Scientist: A phenylalanine sits on a helix of our target, a DUF4936 family protein from Polynucleobacter, among charged neighbours. The binder is a nanobody, and both chains are numbered sequentially.

Target: MTLYVYFKFFVSDHPMIAGSIREMQEQLLLEYPSLNCDLLKRPHADEEGRETWMEVYRGVASEPSQFIERLKELAFKNDLPQPRRNEIFISID

Starting nanobody: QVQLVESGGGVVQTGDSLMLSCTVSGHTFSNSDVGWFRQTPRKQREFVAAILKGGGSPIYGNSVKGRFTVSRDNAKNMVYLRMNSLKPEDTAVYFCAVLNDDDDDDDDDDQKAYWGQGTQVTVSS

Predicted complex (target, then binder):
């Protein structure tokens, strides 16, 4: 199962965000050893100057609610931009 | 329409306690994450405390852990923030927020968060 999390923000408001997300993802990997993480962004900001970034979490167990609650907790504690939008996809095979 | 109204702000001294309240109307409060954020004129909005819709222990920002307590009353659609051992660094406008409520995932450009107008807390030395 794969969880996609994205948000829009002004980079100037969060100058250390890449490091904060990487640290959060490293913590999640210690707690969920089978997890695979990515961090992506749209190539261009929107007309207001906001960037869109996307976190990708692969290998989330069939019980995703516990992982999602833990991710929310860590996102708050790392002062990540709010709100965050979640989308869940499963493999066809 | 969702409306959030904060109250209980004011001017206090270092070491004092204060309780903020937030009334939420216009949406199903119990199905939402709720939280408190604060902002000074020179910084972006900082996370203070939150309670997730699924229950569990409240979440606190590192700067307020052990001093602040967040609670919610689903029957009254209220969120509270008790602030103890206040410091000048806690001076800010405090906002309550309803996050990740039952929004529609069909609109990729909409990020659904509802914010109150804010209440000023000033802690003098």
């Amino acid at each position: 199962m794969t969880l996609y999390v994205y948000f829009k923000f002004f980079v100037s408001d969060h100058p250390m965000i890449a490091g904060s997300i990487r640290e959060m993802q490293e913590q999640l990997l210690l707690e969920y050893p089978s997890l695979n993480c990515d961090l992506l962004k749209r190539p261009h900001a929107d007309e207001e100057g906001r960037e869109t970034w996307m976190e990708v979490y692969r290998g989330v167990a069939s019980e995703p609610s516990q992982f999602i609650e833990r991710l929310k907790e860590l996102a708050f504690k790392n002062d990540l931009p709010q709100p965050r939008r979640n989308e869940i996809f499963i493999s066809i095979d | 329409q969702v409306q959030l109204v904060e109250s209980g702000g004011g001017v206090v001294q270092t070491g004092d306690s204060l309780m903020l309240s937030c009334t939420v109307s216009g949406h199903t409060f119990s199905n939402s994450d709720v939280g408190w954020f604060r902002q000074t004129p020179r910084k972006q909005r900082e996370f203070v405390a939150a309670i997730l819709k699924g229950g569990g222990s409240p979440i606190y920002g590192n700067s307020v852990k052990g001093r602040f307590t967040v609670s919610r009353d689903n029957a009254k659609n209220m969120v509270y923030l008790r602030m103890n051992s206040l410091k000048p660094e806690d001076t800010a406008v405090y906002f309550c927020a309803v996050l990740n409520d039952d929004d529609d995932d069909d609109d990729d450009d909409d990020q659904k968060a509802y914010w109150g107008q804010g209440t000023q807390v000033t802690v003098s030395s």

How do they meet?

Colleague: Every structure and outcome here is computed, not measured. That phenylalanine, the target's F76, is surrounded by the binder's F37, F47, A50, I59 and L99. Binder D33 forms a salt bridge with target K72, while the aspartate-rich CDR3 reaches target K8, P83 and R85. From here on, substitutions are in the binder, and the residues they touch are the target's.

Scientist: Take N100→R/D110→G, at CDR3 positions with no regular contact. What happens?

Colleague: The variant is predicted to bind more weakly. R100 only grazes P83, and G110 grazes R85. Making the loop less negative may suit the basic K8 and R85 poorly.

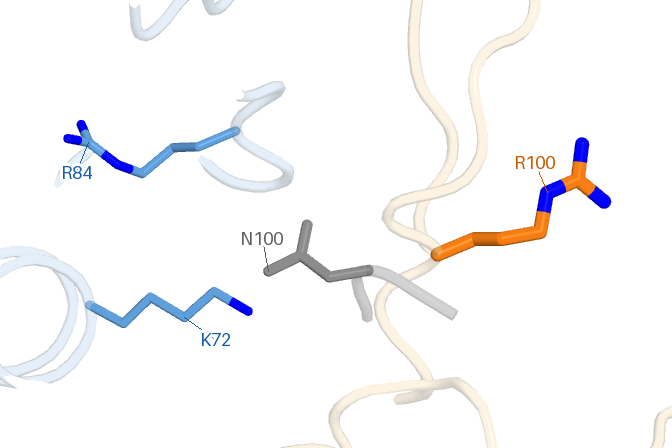
N100→R with target K72 and R84; in close-ups, old side chains are gray, new ones orange and target residues blue. Dashes in these pictures mark polar contacts in a single prediction; the discussion ignores those that don't recur across predictions.

Scientist: What about A50→Y, where the CDR2 alanine lies against F76?

Colleague: The modelled interface deteriorates sharply, and no reliable binding arrangement emerges. Tyrosine probably fills the space that F76 needs.

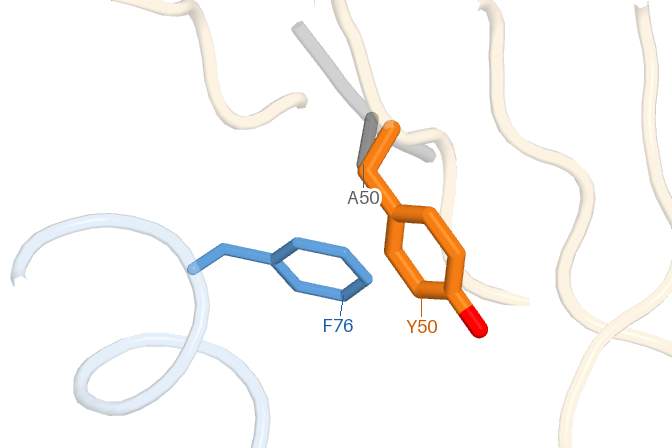
A50→Y with target F76.

Scientist: And D107→S/D108→A/D109→T/A113→I in CDR3?

Colleague: D107 and D108 brush R85, D109 pairs with K8, and A113 rests on P83. This variant underperforms in silico. A108 meets Y6, T109 makes a backbone hydrogen bond to R85, and I113 stays on P83, perhaps too little to repay the lost charges.

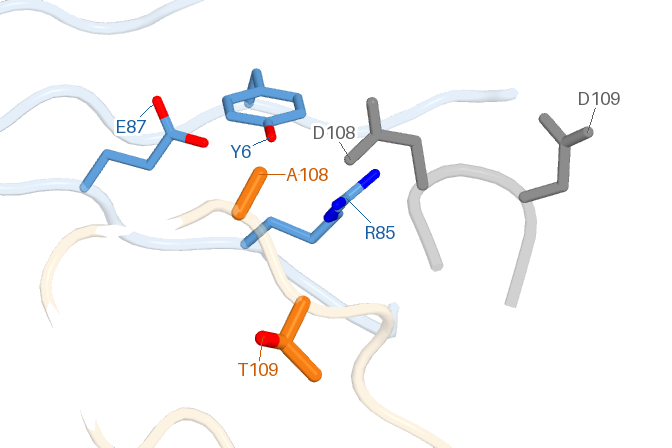
D109→T and D108→A with target Y6, R85 and E87, the old binder overlaid on the new pose.

Scientist: D104→L/D106→L/D108→L/D109→A replaces aspartates that skim R85, plus K8's partner. Does it help?

Colleague: Predicted binding is reduced. L106 lies along Y6, F7 and K8, and L104 and A109 reach P83. But the binder shifts and F37 loses F76, so the new packing may come at the core's expense.

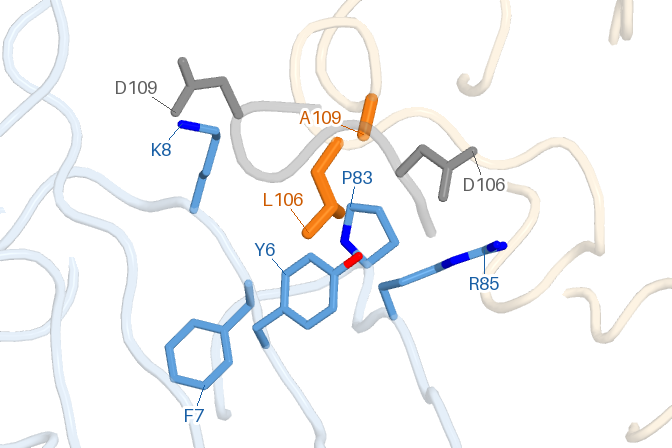
D106→L and D109→A with target Y6, F7, K8, P83 and R85, the old binder overlaid on the new pose.

Scientist: How does G54→E/S57→T/D109→G/A113→G fare?

Colleague: In CDR2, G54 grazes E69 and S57 is free; D109 and A113 meet K8 and P83. Predicted binding is essentially unchanged. The pose moves and the new residues touch lightly at most, suggesting that D109's salt bridge is dispensable.

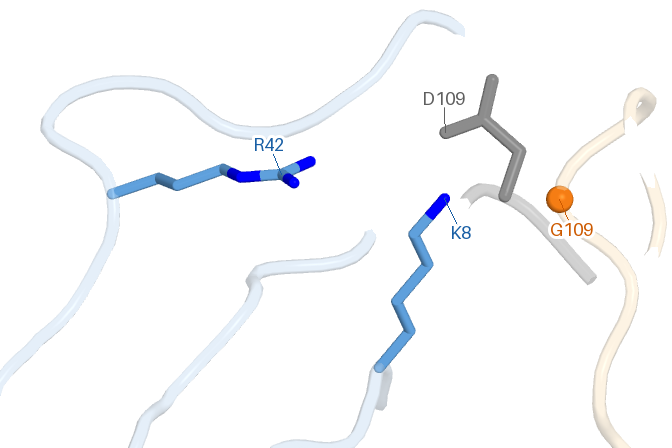
D109→G with target K8 and R42.

Scientist: And G55→S, at a CDR2 glycine with no lasting contact?

Colleague: It is predicted to bind more tightly and becomes the incumbent. The serine hydrogen-bonds to E69, and D33 settles against K72. A small hydroxyl side chain seems well suited to that helix's carboxylate.

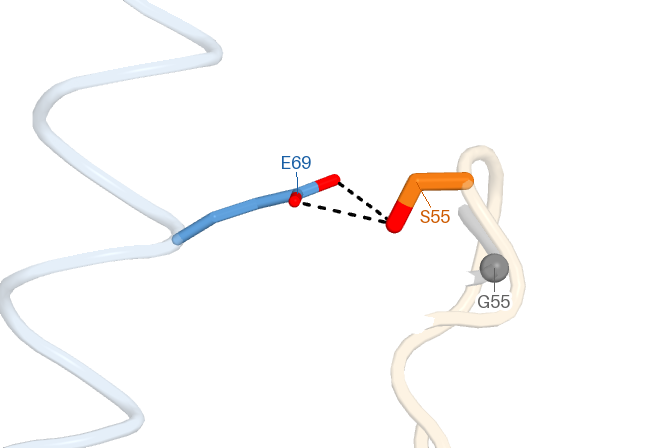
G55→S with target E69.

Scientist: CDR3's K112 now lies against P83 and the like-charged R85. What does K112→R do?

Colleague: Predicted binding holds level. Arginine also lies against R85, presumably preserving both packing and repulsion.

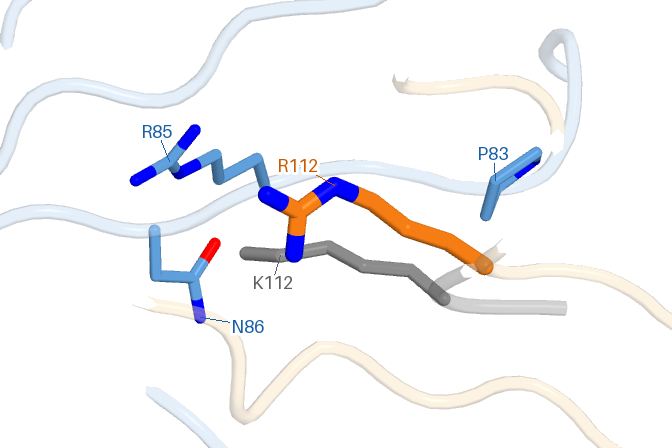
K112→R with target P83, R85 and N86.

Scientist: What of L52→R, where CDR2's leucine leans on E69 and K72?

Colleague: It underperforms badly in silico, with no dependable pose. Arginine could in principle pair with E69, but its length and its charge beside K72 may interfere.

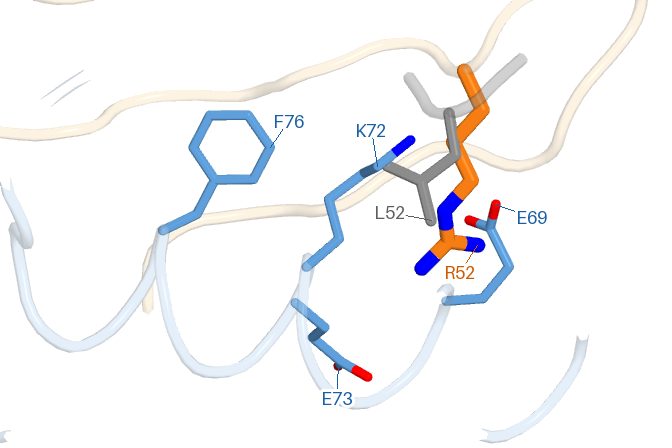
L52→R with target E69, K72, E73 and F76.

Scientist: And A50→R/L52→F/S55→N/K112→G?

Colleague: These positions touch F76, the E69–K72 pair, E69, and P83 with R85, respectively. Predicted binding is greatly reduced, and the complex cannot be modelled convincingly. Bulk at 50 is a suspect, though no substitution is isolated.

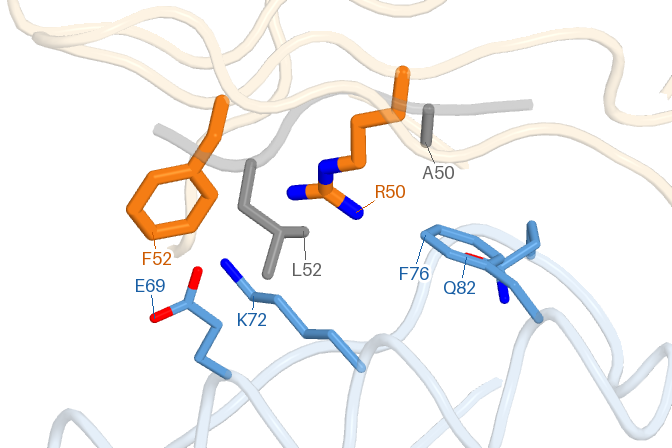
L52→F and A50→R with target E69, K72, F76 and Q82.

Scientist: K112→E reverses the charge beside P83 and R85. Does that matter?

Colleague: The modelled interface is no better or worse. Glutamate only skims both residues, and D101 loses a hydrogen bond to N86. Charge here seems to count for little in this pose.

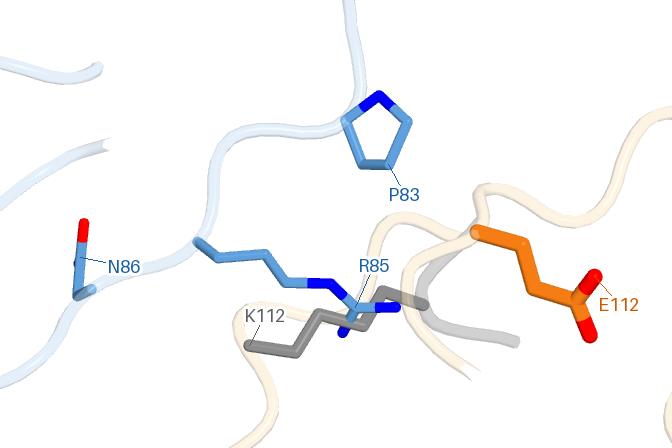
K112→E with target P83, R85 and N86.

Scientist: What about A50→F/K53→Y/D101→M/D109→Q?

Colleague: A50 meets F76, CDR2's K53 sits near K72, D101 binds K72 and N86, and D109 now pairs with R85. The variant is predicted to bind much more weakly. F50 still touches F76, but Y53 and M101 find no partner and Q109 merely grazes K8. Lost salt bridges and crowding could both contribute.

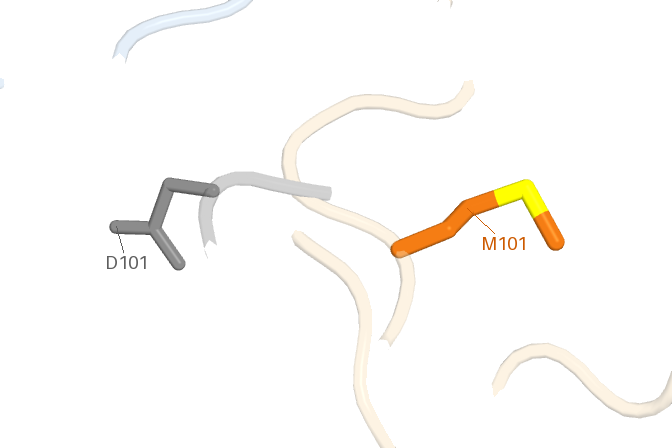
D101→M, with the old binder overlaid on the new pose and no target residue close enough to draw.

Scientist: D109→G/Q111→F changes R85's partner and a currently unengaged CDR3 glutamine. What follows?

Colleague: The modelled interface improves, making this the incumbent. In a shifted pose, G109 is free, while F111 nestles against Y6, F7, K8, P83 and R85. The ring plausibly covers nonpolar surface on the strands, with glycine easing its approach, but their effects cannot be separated.

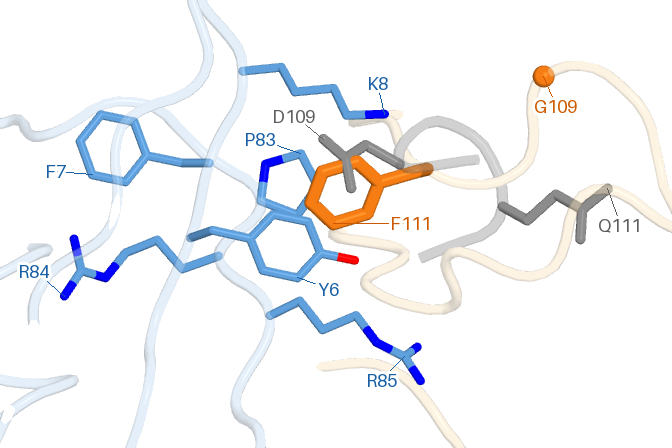
Q111→F and D109→G with target Y6, F7, K8, P83, R84 and R85.

Scientist: And N100→F, where the asparagine just brushes P83?

Colleague: Predicted binding falls steeply. F100 only grazes R84, while D101's backbone bond to R85 and S57's bond to E69 disappear. The large side chain may disturb the loop without finding a pocket.

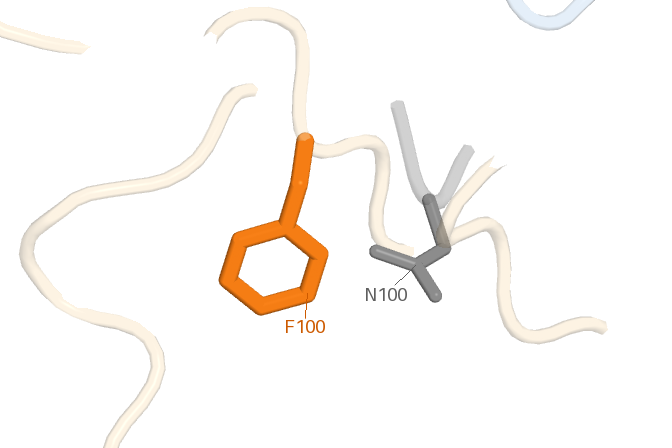
N100→F, with no target residue close enough to draw.

Scientist: D101 lies against R85 and makes that backbone bond. How does D101→T do?

Colleague: It underperforms the incumbent in silico. Threonine makes no lasting contact, and D103 lets go of Y6, so the aspartate probably helps position this stretch.

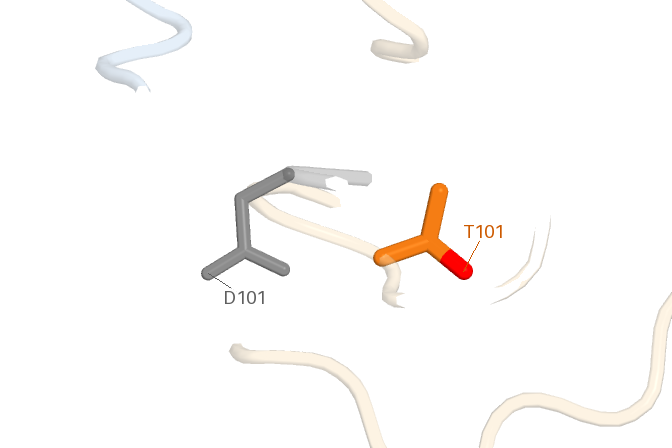
D101→T, with the old binder overlaid on the new pose and no target residue close enough to draw.

Scientist: What about D33→E/L99→Y/D101→G/D102→P?

Colleague: CDR1's D33 pairs with K72, L99 touches F76 and Q82, and D101 and, faintly, D102 meet R85. The modelled interface deteriorates severely, leaving no credible pose. Crowding near F76 or a reshaped CDR3 could be responsible.

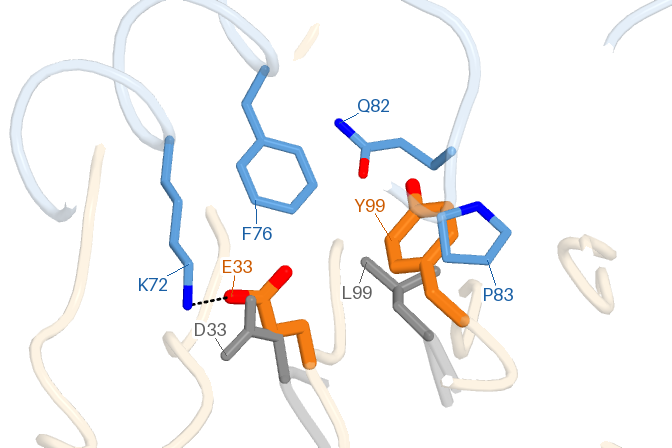
L99→Y and D33→E with target K72, F76, Q82 and P83.

Scientist: And F29→I/K53→A/K112→R/A113→G?

Colleague: CDR1's F29 is unengaged, K53 grazes K72, and K112 and A113 skim the P83 loop. This variant outperforms in silico and takes over as incumbent. The binder shifts, R112 forms a salt bridge with E48 despite nearby R50, and F37 regains Q82. I29 and A53 stay clear, and G113 brushes P83. K112→R alone was neutral earlier, so any benefit from it probably depends on context.

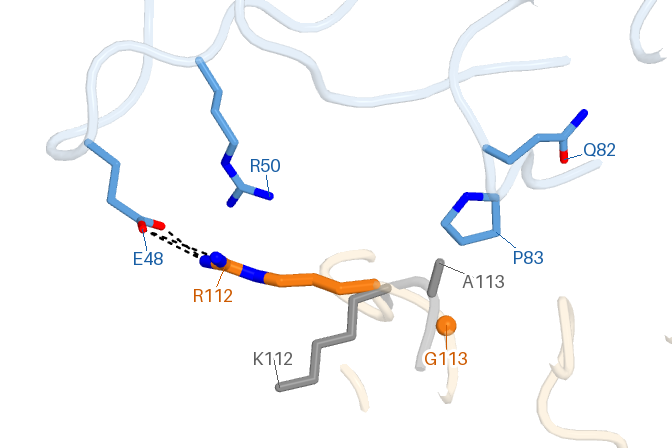
K112→R and A113→G with target E48, R50, Q82 and P83.

Scientist: L99 rests on F76, and G109 lightly touches Y6, K8 and R85. What does L99→F/G109→T do?

Colleague: Predicted binding is reduced. F99 spans F76, Q82 and P83, and T109 is free, but I59 loses F76 and F37 loses Q82. The larger ring may displace its neighbours.

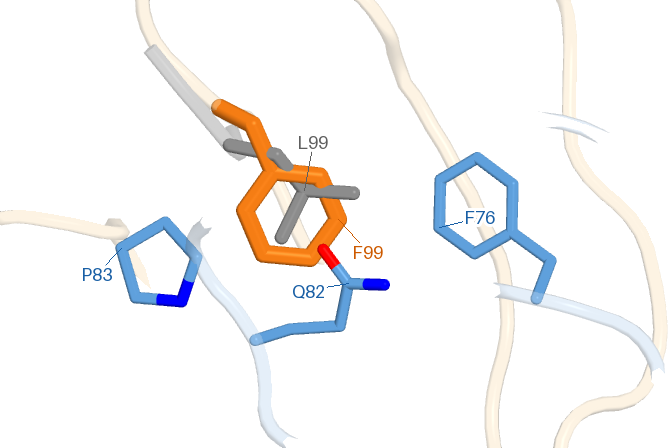
L99→F with target F76, Q82 and P83.

Scientist: And S57→T, where serine grazes E69?

Colleague: Predicted binding stays about the same. Threonine grazes E69 too, so the extra methyl appears immaterial.

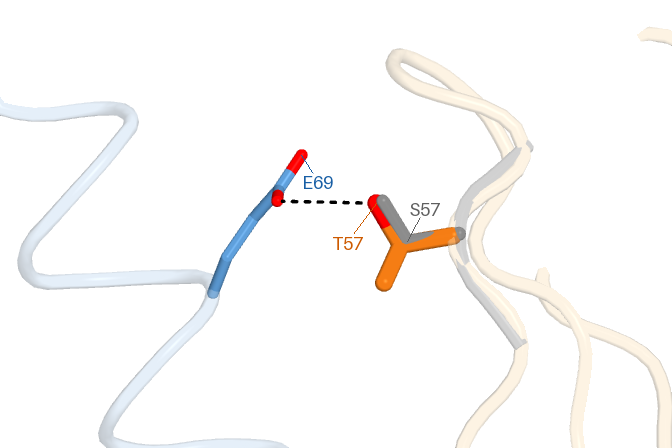
S57→T with target E69.

Scientist: D105→N/R112→Q changes a free CDR3 aspartate and E48's partner. What is the result?

Colleague: There is no appreciable change in predicted binding. N105 stays free, and Q112 skims K8, R50, Q82 and P83. D110 gains a salt bridge with K8, which may offset the one lost.

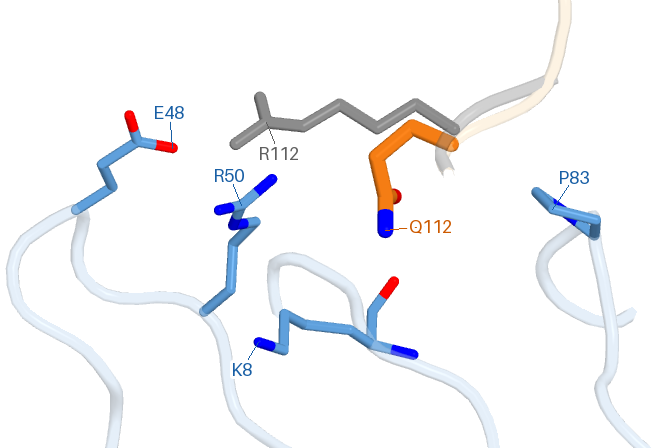
R112→Q with target K8, E48, R50 and P83.

Scientist: Which design is best overall?

Colleague: The incumbent, carrying F29→I/K53→A/G55→S/D109→G/Q111→F/K112→R/A113→G. Its interface is confidently modelled, and it is predicted to bind far more tightly than the start.

Final nanobody: QVQLVESGGGVVQTGDSLMLSCTVSGHTISNSDVGWFRQTPRKQREFVAAILAGSGSPIYGNSVKGRFTVSRDNAKNMVYLRMNSLKPEDTAVYFCAVLNDDDDDDDDGDFRGYWGQGTQVTVSS

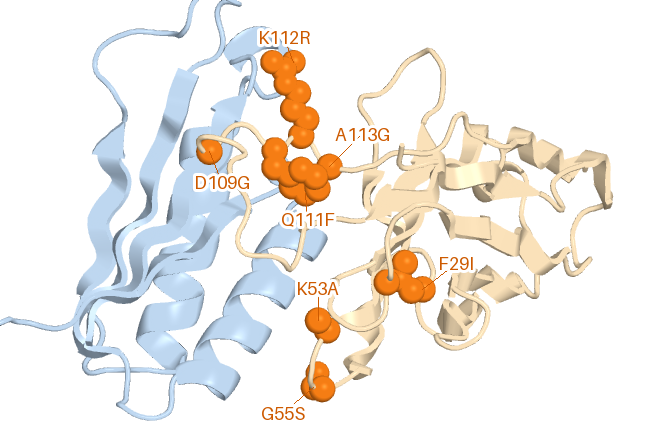
The final complex, with the target pale blue, the binder pale orange and side chains that differ from the start as orange spheres.

Scientist: So what does this target want?

Colleague: The predictions favor a snug hydrophobic cradle for target F76, built from binder F37, F47, I59, L99 and a small A50. Along that helix, they favor binder L52 against E69 and K72, an acidic D33 for K72, and a hydroxyl at 55 for E69. In CDR3, they favor aromatic F111 by target P83, introduced together with G109, and keeping N100 and D101. Binder D107 and D110 pair with target R85 and R50, while 112 tolerates several polar side chains. They argue against enlarging 50, 52, 99 or 100, and against stripping CDR3 of several aspartates at once.